# Exploring a minibinder interface with an acid phosphatase

The target was an acid phosphatase from Oecophyllibacter saccharovorans.

Target sequence: MAAVTLTVWGSVPAAGFAVPPPNVSAAMRAADAYHDSGAYQKDFDAVIAQASQYLAQQAPKVSHPAIVLDVDETVLSNWPQIHANHYGDFDHGDCSRLPAGPCGEHAWVRLAQAPVFPATRQLIRQAEAEHVAVFLLTGRHERHRADVVRNLHQQGVTGWTAFYMRPDGEHRPAASFKPEVRARIEAQGYHILETIGDQPSDLSGGHAQRGFLLPNPFYSVE

Starting minibinder: MTIEELALKLMPKRMKTLIEINKAGLTELAIEYFKNYFKIMEKLAKKADDGDDDEEVDEDYIDEDDIKFDKKVEKLLKKLKKQ

A model of the two together, with the target as the first chain:
């Protein structure tokens, strides 16, 4: 298991459980429709636009302005894996049958094929142009750094000041770990204007002037 | 309506409300609202496991506490518009 617990509708463990009931399938079809209709991208882009406007208004007012971004479902979309696994949490599968599953978490990360959210890429470029430091802060373990950085570079994302990941021995929930990282960034002299992510753990615990919660109806983490 | 029809209605409605919460700068409320959405979806999955697949439902099918939270969110957003 990763150091986080996922709550997903299709996450009945594959071993030892029956086929999901029709109503679980209905939730998966609703998620498919939300994604495929363009509504997900439209709502996502609306939140990033709010963050972009806030950044432009606030950055000139402080010294050493910074923003903190989550990675998964914030900069990079894991939707191809999520959809291939039918919104389930799988450790197995080499992702060789995409768009069909199974596509296990380690194999997916190594593929480095998660597409970027273009609005977030543009926000990062705006921050750089406005002399705002950009920090990436992920709940993914440090051992995955090379694969995640390769994915970001392939998707045209560069220019972050530092990229913080979960230490390989860190077992606490992201809600405990992430605010501590933001506090360390502040101790370095930065004013964190924004923390942006798709999970409560990206926003909770303070050490940012404002939080922006991106839509993610596909899964939650603790 | 069916549970499927409720899920199809609920998901985009909740995400649209989340956008309004973000626009109002209400970080703590955004967190609570997100958590409540997944709580509701888990309850719907449990009801499906009870074998009531053919039963028609409406939005009142959702737990009273969850409906009370929705009304609280609506009141807060309306109050902020008055300011």
């Amino acid at each position: 298991m990763a150091a986080v617990t996922l709550t997903v509708w299709g996450s009945v463990p594959a071993a030892g459980f029956a086929v999901p009931p029709p109503n679980v399938s209905a939730a998966m079809r609703a998620a498919d429709a939300y994604h495929d209709s363009g509504a997900y991208q439209k709502d996502f882009d609306a939140v990033i636009a709010q963050a972009s406007q806030y950044l432009a208004q606030q950055a000139p007012k402080v010294s050493h302005p910074a923003i903190v971004l989550d990675v998964d479902e914030t900069v990079l979309s894991n939707w191809p894996q999520i959809h291939a696994n039918h919104y389930g949490d799988f450790d197995h599968g080499d992702c060789s049958r995409l768009p069909a599953g199974p596509c296990g978490e380690h194999a997916w990360v190594r593929l480095a094929q998660a597409p970027v959210f273009p609005a977030t890429r543009q926000l990062i470029r705006q921050a750089e142009a406005e002399h705002v430091a950009v920090f990436l802060l992920t709940g993914r373990h440090e051992r995955h750094r090379a694969d995640v950085v390769r994915n970001l570079h392939q998707q045209g994302v560069t220019g972050w000041t530092a990229f913080y990941m979960r230490p390989d021995g860190e077992h606490r929930p992201a809600a405990s770990f992430k605010p501590e990282v933001r506090a360390r960034i502040e101790a370095q002299g930065y004013h964190i204007l924004e923390t942006i992510g798709d999970q409560p753990s990206d926003l909770s615990g303070g050490h940012a002037q404002r939080g922006f919660l991106l839509p993610n109806p596909f899964y939650s983490v603790e | 309506m069916t549970i499927e029809e409720l899920a199809l209605k609920l998901m985009p409605k909740r995400m649209k409300t989340l956008i309004e919460i973000n626009k109002a700068g209400l970080t703590e409320l955004a967190i609570e609202y997100f958590k409540n959405y997944f709580k509701i979806m888990e309850k719907l999955a449990k009801k499906a496991d009870d074998g009531d697949d053919d039963e028609e439902v409406d939005e009142d099918y959702i737990d009273e506490d969850d409906i009370k939270f929705d009304k609280k969110v609506e009141k807060l957003l309306k109050k902020l518009k008055k300011q």

All structures and binding effects here were computed, not measured, and the predictions may be mistaken.

## The binder's first and second helices

The first trial swapped isoleucine 19 to arginine, and predicted binding was weaker than for the starting design. Ile19, in the binder's first helix, had packed against the target's Asp43 and Ala46, with a backbone hydrogen bond to Gln50. Arginine might seem a natural partner for an aspartate, but the variant could not be placed reliably on the target. This spot may suit a compact hydrophobic side chain better than a long, charged one.

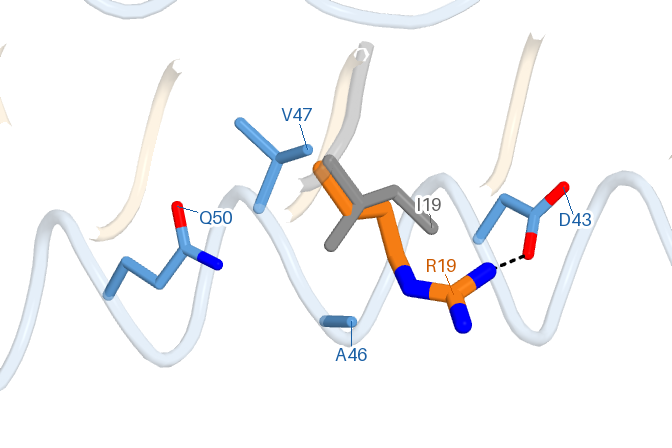
Isoleucine 19 to arginine near the target's Asp43, Ala46, Val47 and Gln50, with the old side chain gray, the new one orange and target residues blue. These views use one predicted model apiece and draw its polar contacts as dashes; the description keeps to bonds found in a majority of the models.

Trial 2 paired phenylalanine 34 to isoleucine with glutamate 42 to glutamine, and scored below the parent, the best design so far. In the binder's second helix, Phe34 had rested against the target's Gln199, Pro200, Leu213 and Ser220, and Glu42 against Thr7. The variant's binding mode was uncertain. Isoleucine may cover less surface than a flat ring, though the lost charge could also have mattered.

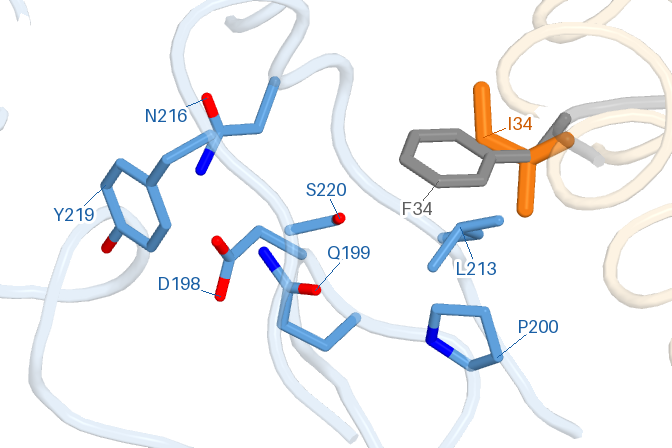
Phenylalanine 34 to isoleucine, with target residues including Gln199, Pro200, Leu213 and Ser220.

Swapping alanine 7 to serine in trial 3 was predicted to be harmful. Ala7, in the first helix, had only grazed the target's Ala30, and the variant yielded no dependable complex. Serine is more polar and less inclined to form a helix, but such a marginal contact offered little explanation.

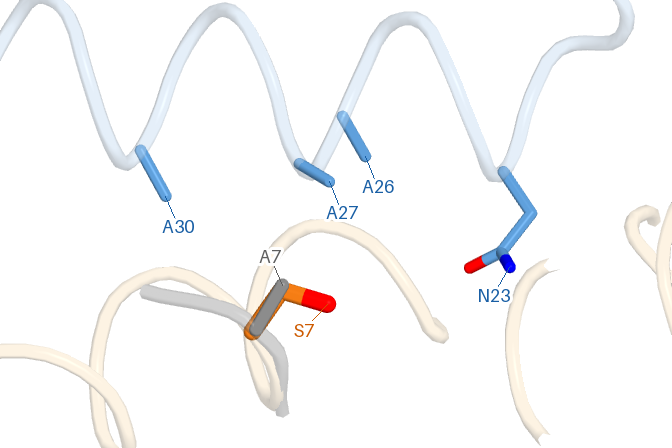
Alanine 7 to serine beside the target's Asn23, Ala26, Ala27 and Ala30.

## The binder's loop and the target's Asp43 helix

Trial 4 changed aspartate 54 to asparagine, and predicted binding grew stronger. Neither side chain made lasting contact with the target from this loop position, and elsewhere the binder's Tyr37 stopped packing on the target's Trp9. The contacts did not explain the gain, although removing a charge from a very acidic loop may have eased repulsion. This variant became the parent.

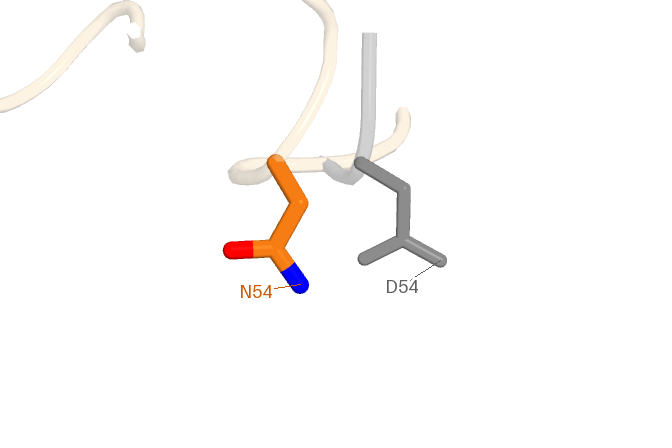
Aspartate 54 to asparagine, with no target residue near enough to draw.

Trial 5 combined isoleucine 19 to valine with aspartate 53 to alanine, and scored far above the parent. Val19 kept isoleucine's packing on the target's Asp43 and the backbone hydrogen bond to Gln50, and also met Val47. The binder's Asn22 now packed on Val47 too, while its Lys16 lost a salt bridge to Asp43. In the loop, Ala53 brushed the target's Pro22, where the parent's aspartate had no steady contact.

The smaller valine may have let the helices nest more closely, and alanine removed another loop charge. The credit could not be divided, and both swaps were carried forward.

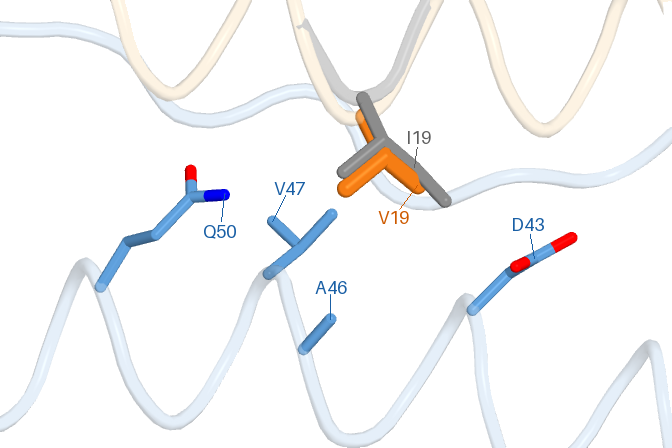
Isoleucine 19 to valine beside the target's Asp43, Ala46, Val47 and Gln50.

## Around the target's Asn23, Arg29 and Leu203

With glutamate 4 to valine and isoleucine 31 to phenylalanine, trial 6 had much weaker predicted binding. The binder's Glu4 had packed on the target's Ala26 and Arg29 and formed a salt bridge with the arginine. Ile31, in the second helix, had sat against the target's Pro200, Leu203 and Ser204. No convincing complex emerged. Valine cannot form that salt bridge, and phenylalanine may have crowded the isoleucine's site, so either swap could have been responsible.

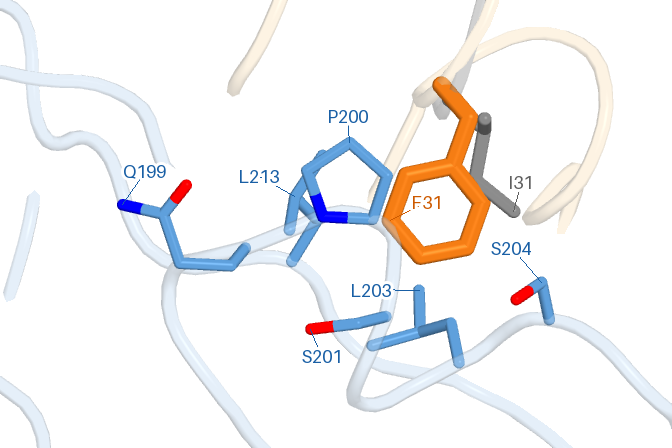
Isoleucine 31 to phenylalanine, laid onto the parent's pose near the target's Pro200, Leu203 and Ser204.

Trial 7, alanine 7 to glycine with aspartate 49 to arginine, was predicted to be harmless, scoring about level with the parent. Gly7 still grazed the target's Ala30 but no longer Ala26. In the second helix, Arg49 traded aspartate's faint touch on the target's Asn23 for a hydrogen bond to the backbone of Trp9, and the binder's Ala45 began packing on that tryptophan. These additions brought no net benefit, perhaps because glycine loosened the first helix. Neither swap was kept.

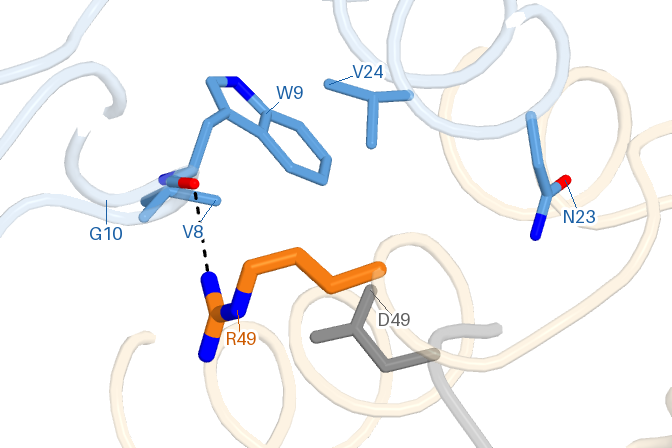
Aspartate 49 to arginine near the target's Val8, Trp9, Gly10, Asn23 and Val24.

Isoleucine 31 to methionine and aspartate 49 to leucine together put trial 8 far below the parent. Met31 packed on the same target residues as before, Pro200, Leu203 and Ser204, and Leu49 skimmed Asn23 as aspartate had. The binder's Thr27 even gained packing on the target's Gly211, so the contacts did not account for the drop. Flexible methionine may have fitted less snugly, or leucine may have been poorly suited to the interface's edge.

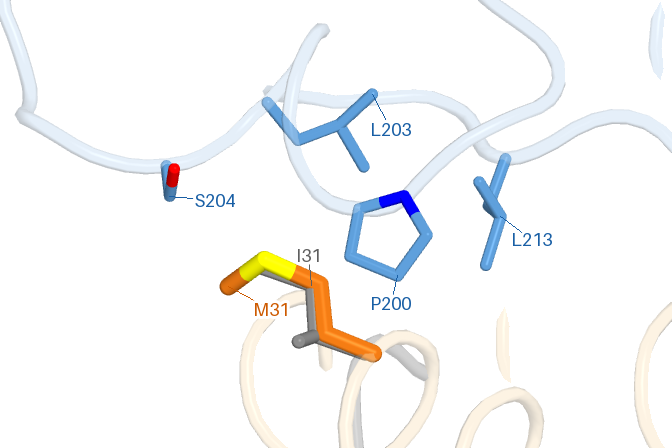
Isoleucine 31 to methionine against the target's Pro200, Leu203, Ser204 and Leu213.

## The target's Leu213 and the loop beyond it

In trial 9, leucine 18 to phenylalanine was predicted to be very harmful. Leu18, in the first helix, had only lightly touched the target's Leu213, Leu214 and Pro215, yet the variant had no well-defined position on the target. Light contact need not mean spare room, and a rigid ring was probably too bulky here.

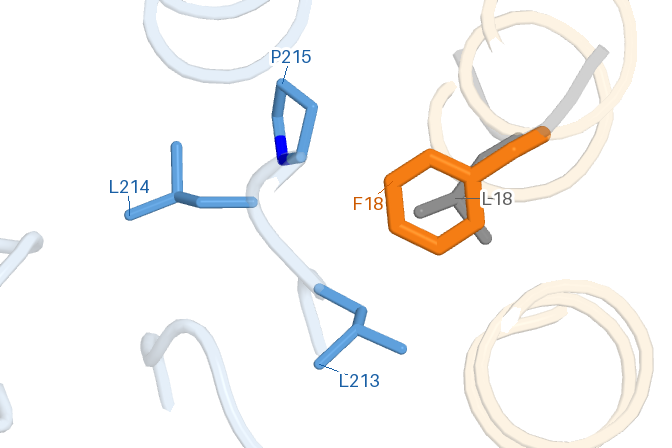
Leucine 18 to phenylalanine, laid onto the parent's pose beside the target's Leu213, Leu214 and Pro215.

Predicted binding was weaker in trial 10, which swapped phenylalanine 34 to tyrosine. The ring still packed on the target's Pro200 and Leu213, though no longer on Ser220. The tyrosine also formed hydrogen bonds to Gln199 and to the backbones of Asp198, Asn216 and Tyr219. Burying a hydroxyl means stripping away its water, and the new bonds may not have repaid that cost.

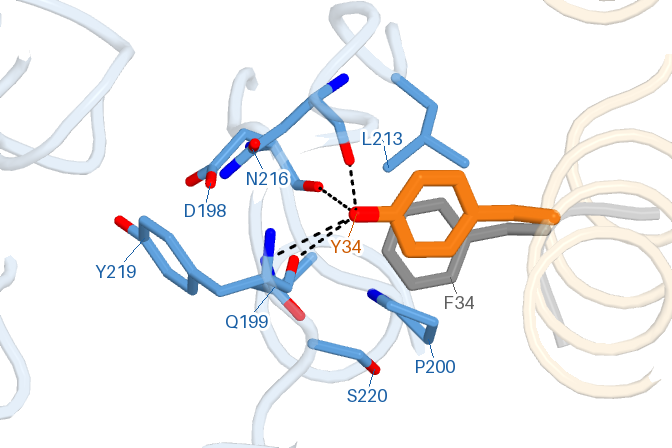
Phenylalanine 34 to tyrosine among target residues including Asp198, Gln199, Pro200, Leu213, Asn216 and Tyr219.

Trial 11 swapped leucine 18 to arginine and isoleucine 31 to glutamine, and scored well below the parent. Leu18 had brushed the target's Leu213 through Pro215, and Ile31 had packed on Pro200, Leu203 and Ser204. The variant could not be positioned with confidence. Both swaps put polar groups against largely hydrophobic surfaces, a plausible cause, though neither was tested alone.

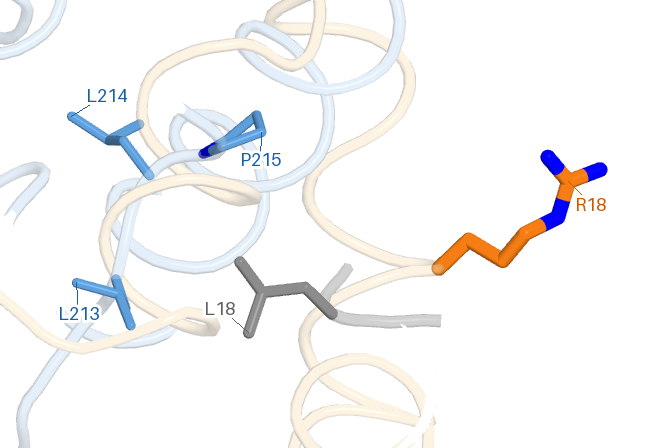
Leucine 18 to arginine, laid onto the parent's pose near the target's Leu213, Leu214 and Pro215.

Alanine 30 to proline and phenylalanine 38 to leucine, in trial 12, left predicted binding far weaker. In the second helix, the binder's Ala30 had packed on the target's Leu213, and Phe38 had lain along Pro217, Phe218, Tyr219 and Ser220. The modelled complex was unreliable. Proline tends to disrupt helices, and leucine offers less surface than an aromatic ring, so either might have undone the fit.

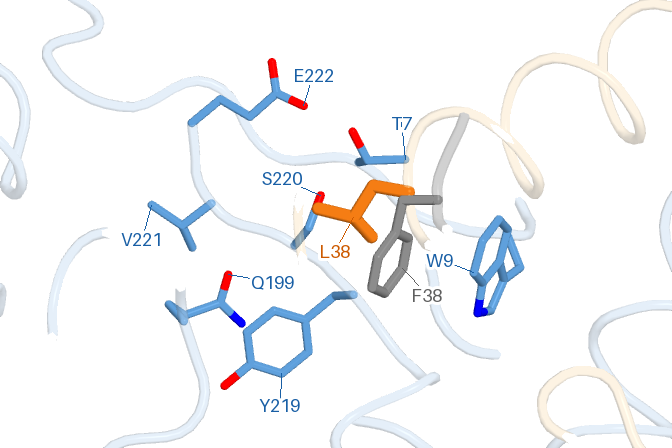
Phenylalanine 38 to leucine, laid onto the parent's pose near the target's Thr7, Trp9, Tyr219 and Ser220.

## Polar positions and the target's strand

Trial 13 joined glutamate 4 to aspartate with tyrosine 37 to lysine, a pair predicted to be strongly harmful. The binder's Glu4 had made its salt bridge to the target's Arg29, while Tyr37 had packed on Pro217 and hydrogen-bonded to its backbone. No trustworthy arrangement was found for the variant. Aspartate keeps the charge but may be too short, and lysine lacks a ring to lay against proline.

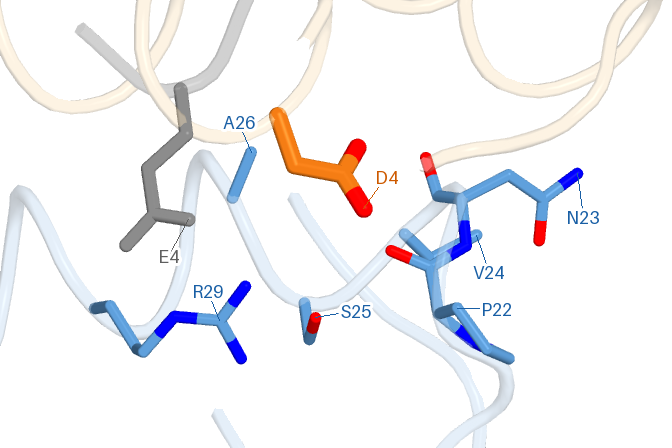
Glutamate 4 to aspartate, laid onto the parent's pose near the target's Ala26 and Arg29.

Aspartate 49 to glutamate and glutamate 74 to glutamine lifted trial 14 above the parent. Glu49 touched the target's Asn23 only faintly, like aspartate, and position 74, in the binder's third helix, had no steady target contact before or after. The contacts left the gain unexplained, though glutamate suits helices better than aspartate, and the pair removed a negative charge. Both swaps joined the parent.

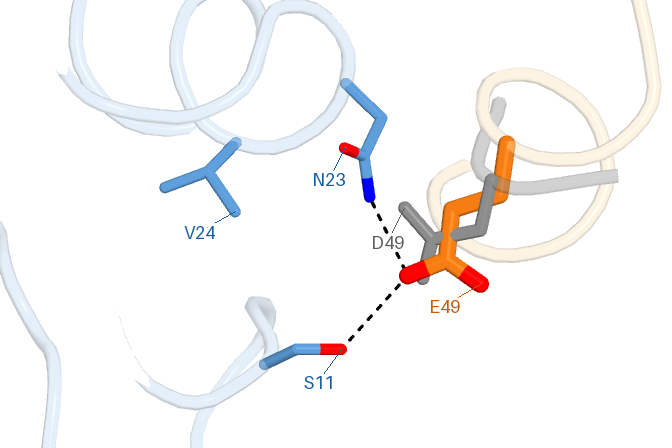
Aspartate 49 to glutamate near the target's Ser11, Asn23 and Val24.

Trial 15, leucine 18 to methionine, left predicted binding essentially unchanged. Both side chains packed on the target's Leu213. Methionine is hydrophobic and close to leucine in size, and could presumably adapt where phenylalanine could not. The parent kept its leucine.

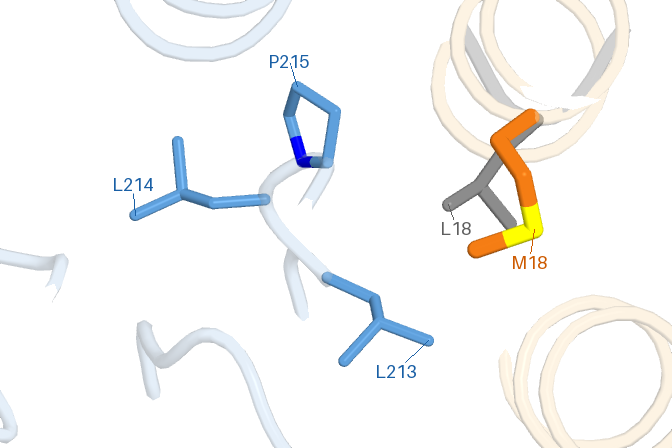
Leucine 18 to methionine beside the target's Leu213, Leu214 and Pro215.

## The whole interface

The best design came from trial 14 and carried Val19, Glu49, Ala53, Asn54 and Gln74. It scored far above the starting design, with a confidently predicted interface.

Final sequence: MTIEELALKLMPKRMKTLVEINKAGLTELAIEYFKNYFKIMEKLAKKAEDGDANEEVDEDYIDEDDIKFDKKVQKLLKKLKKQ

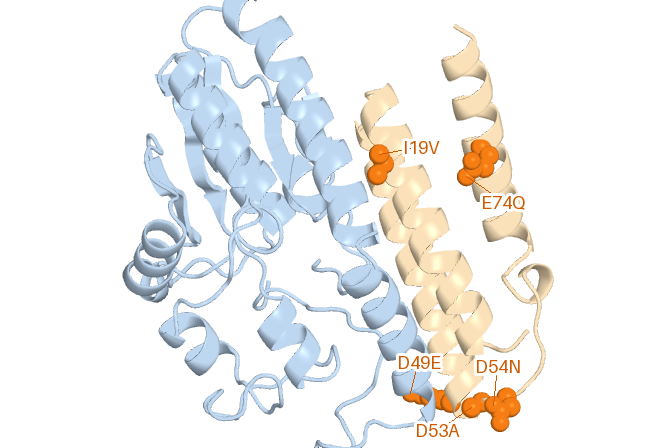
The final complex, with the target pale blue, the binder pale orange and the side chains changed from the start shown as orange spheres.

The predictions favored a binder that covered the target's hydrophobic patches with closely sized side chains. On the first helix, that meant leucine or methionine at 18 against the target's Leu213, and compact valine at 19 against Asp43 and Val47. The binder's Met11 and Met15, never varied, packed on the target's Tyr34 and Pro217. On the second helix, phenylalanine was preferred at 34, between the target's Pro200 and Leu213. The best design also kept Ile31 against the target's Leu203, and aromatic Tyr37 and Phe38 along the Pro217 loop, although these were only changed in paired swaps.

Polar anchors included the binder's Glu4, paired with the target's Arg29, and its Asn22 and Thr27, hydrogen-bonded to the backbone of the Leu213 strand. Designs with less negative charge in the binder's loop also fared better.

The predictions argued against a bulky ring at binder position 18, arginine at 19, serine at 7 and a hydroxyl on the ring at 34. Variants that replaced Glu4 or Ile31, or put proline in the second helix, also did badly, always alongside another swap. Extra hydrogen bonds did not by themselves strengthen predicted binding, and fit appeared to matter more.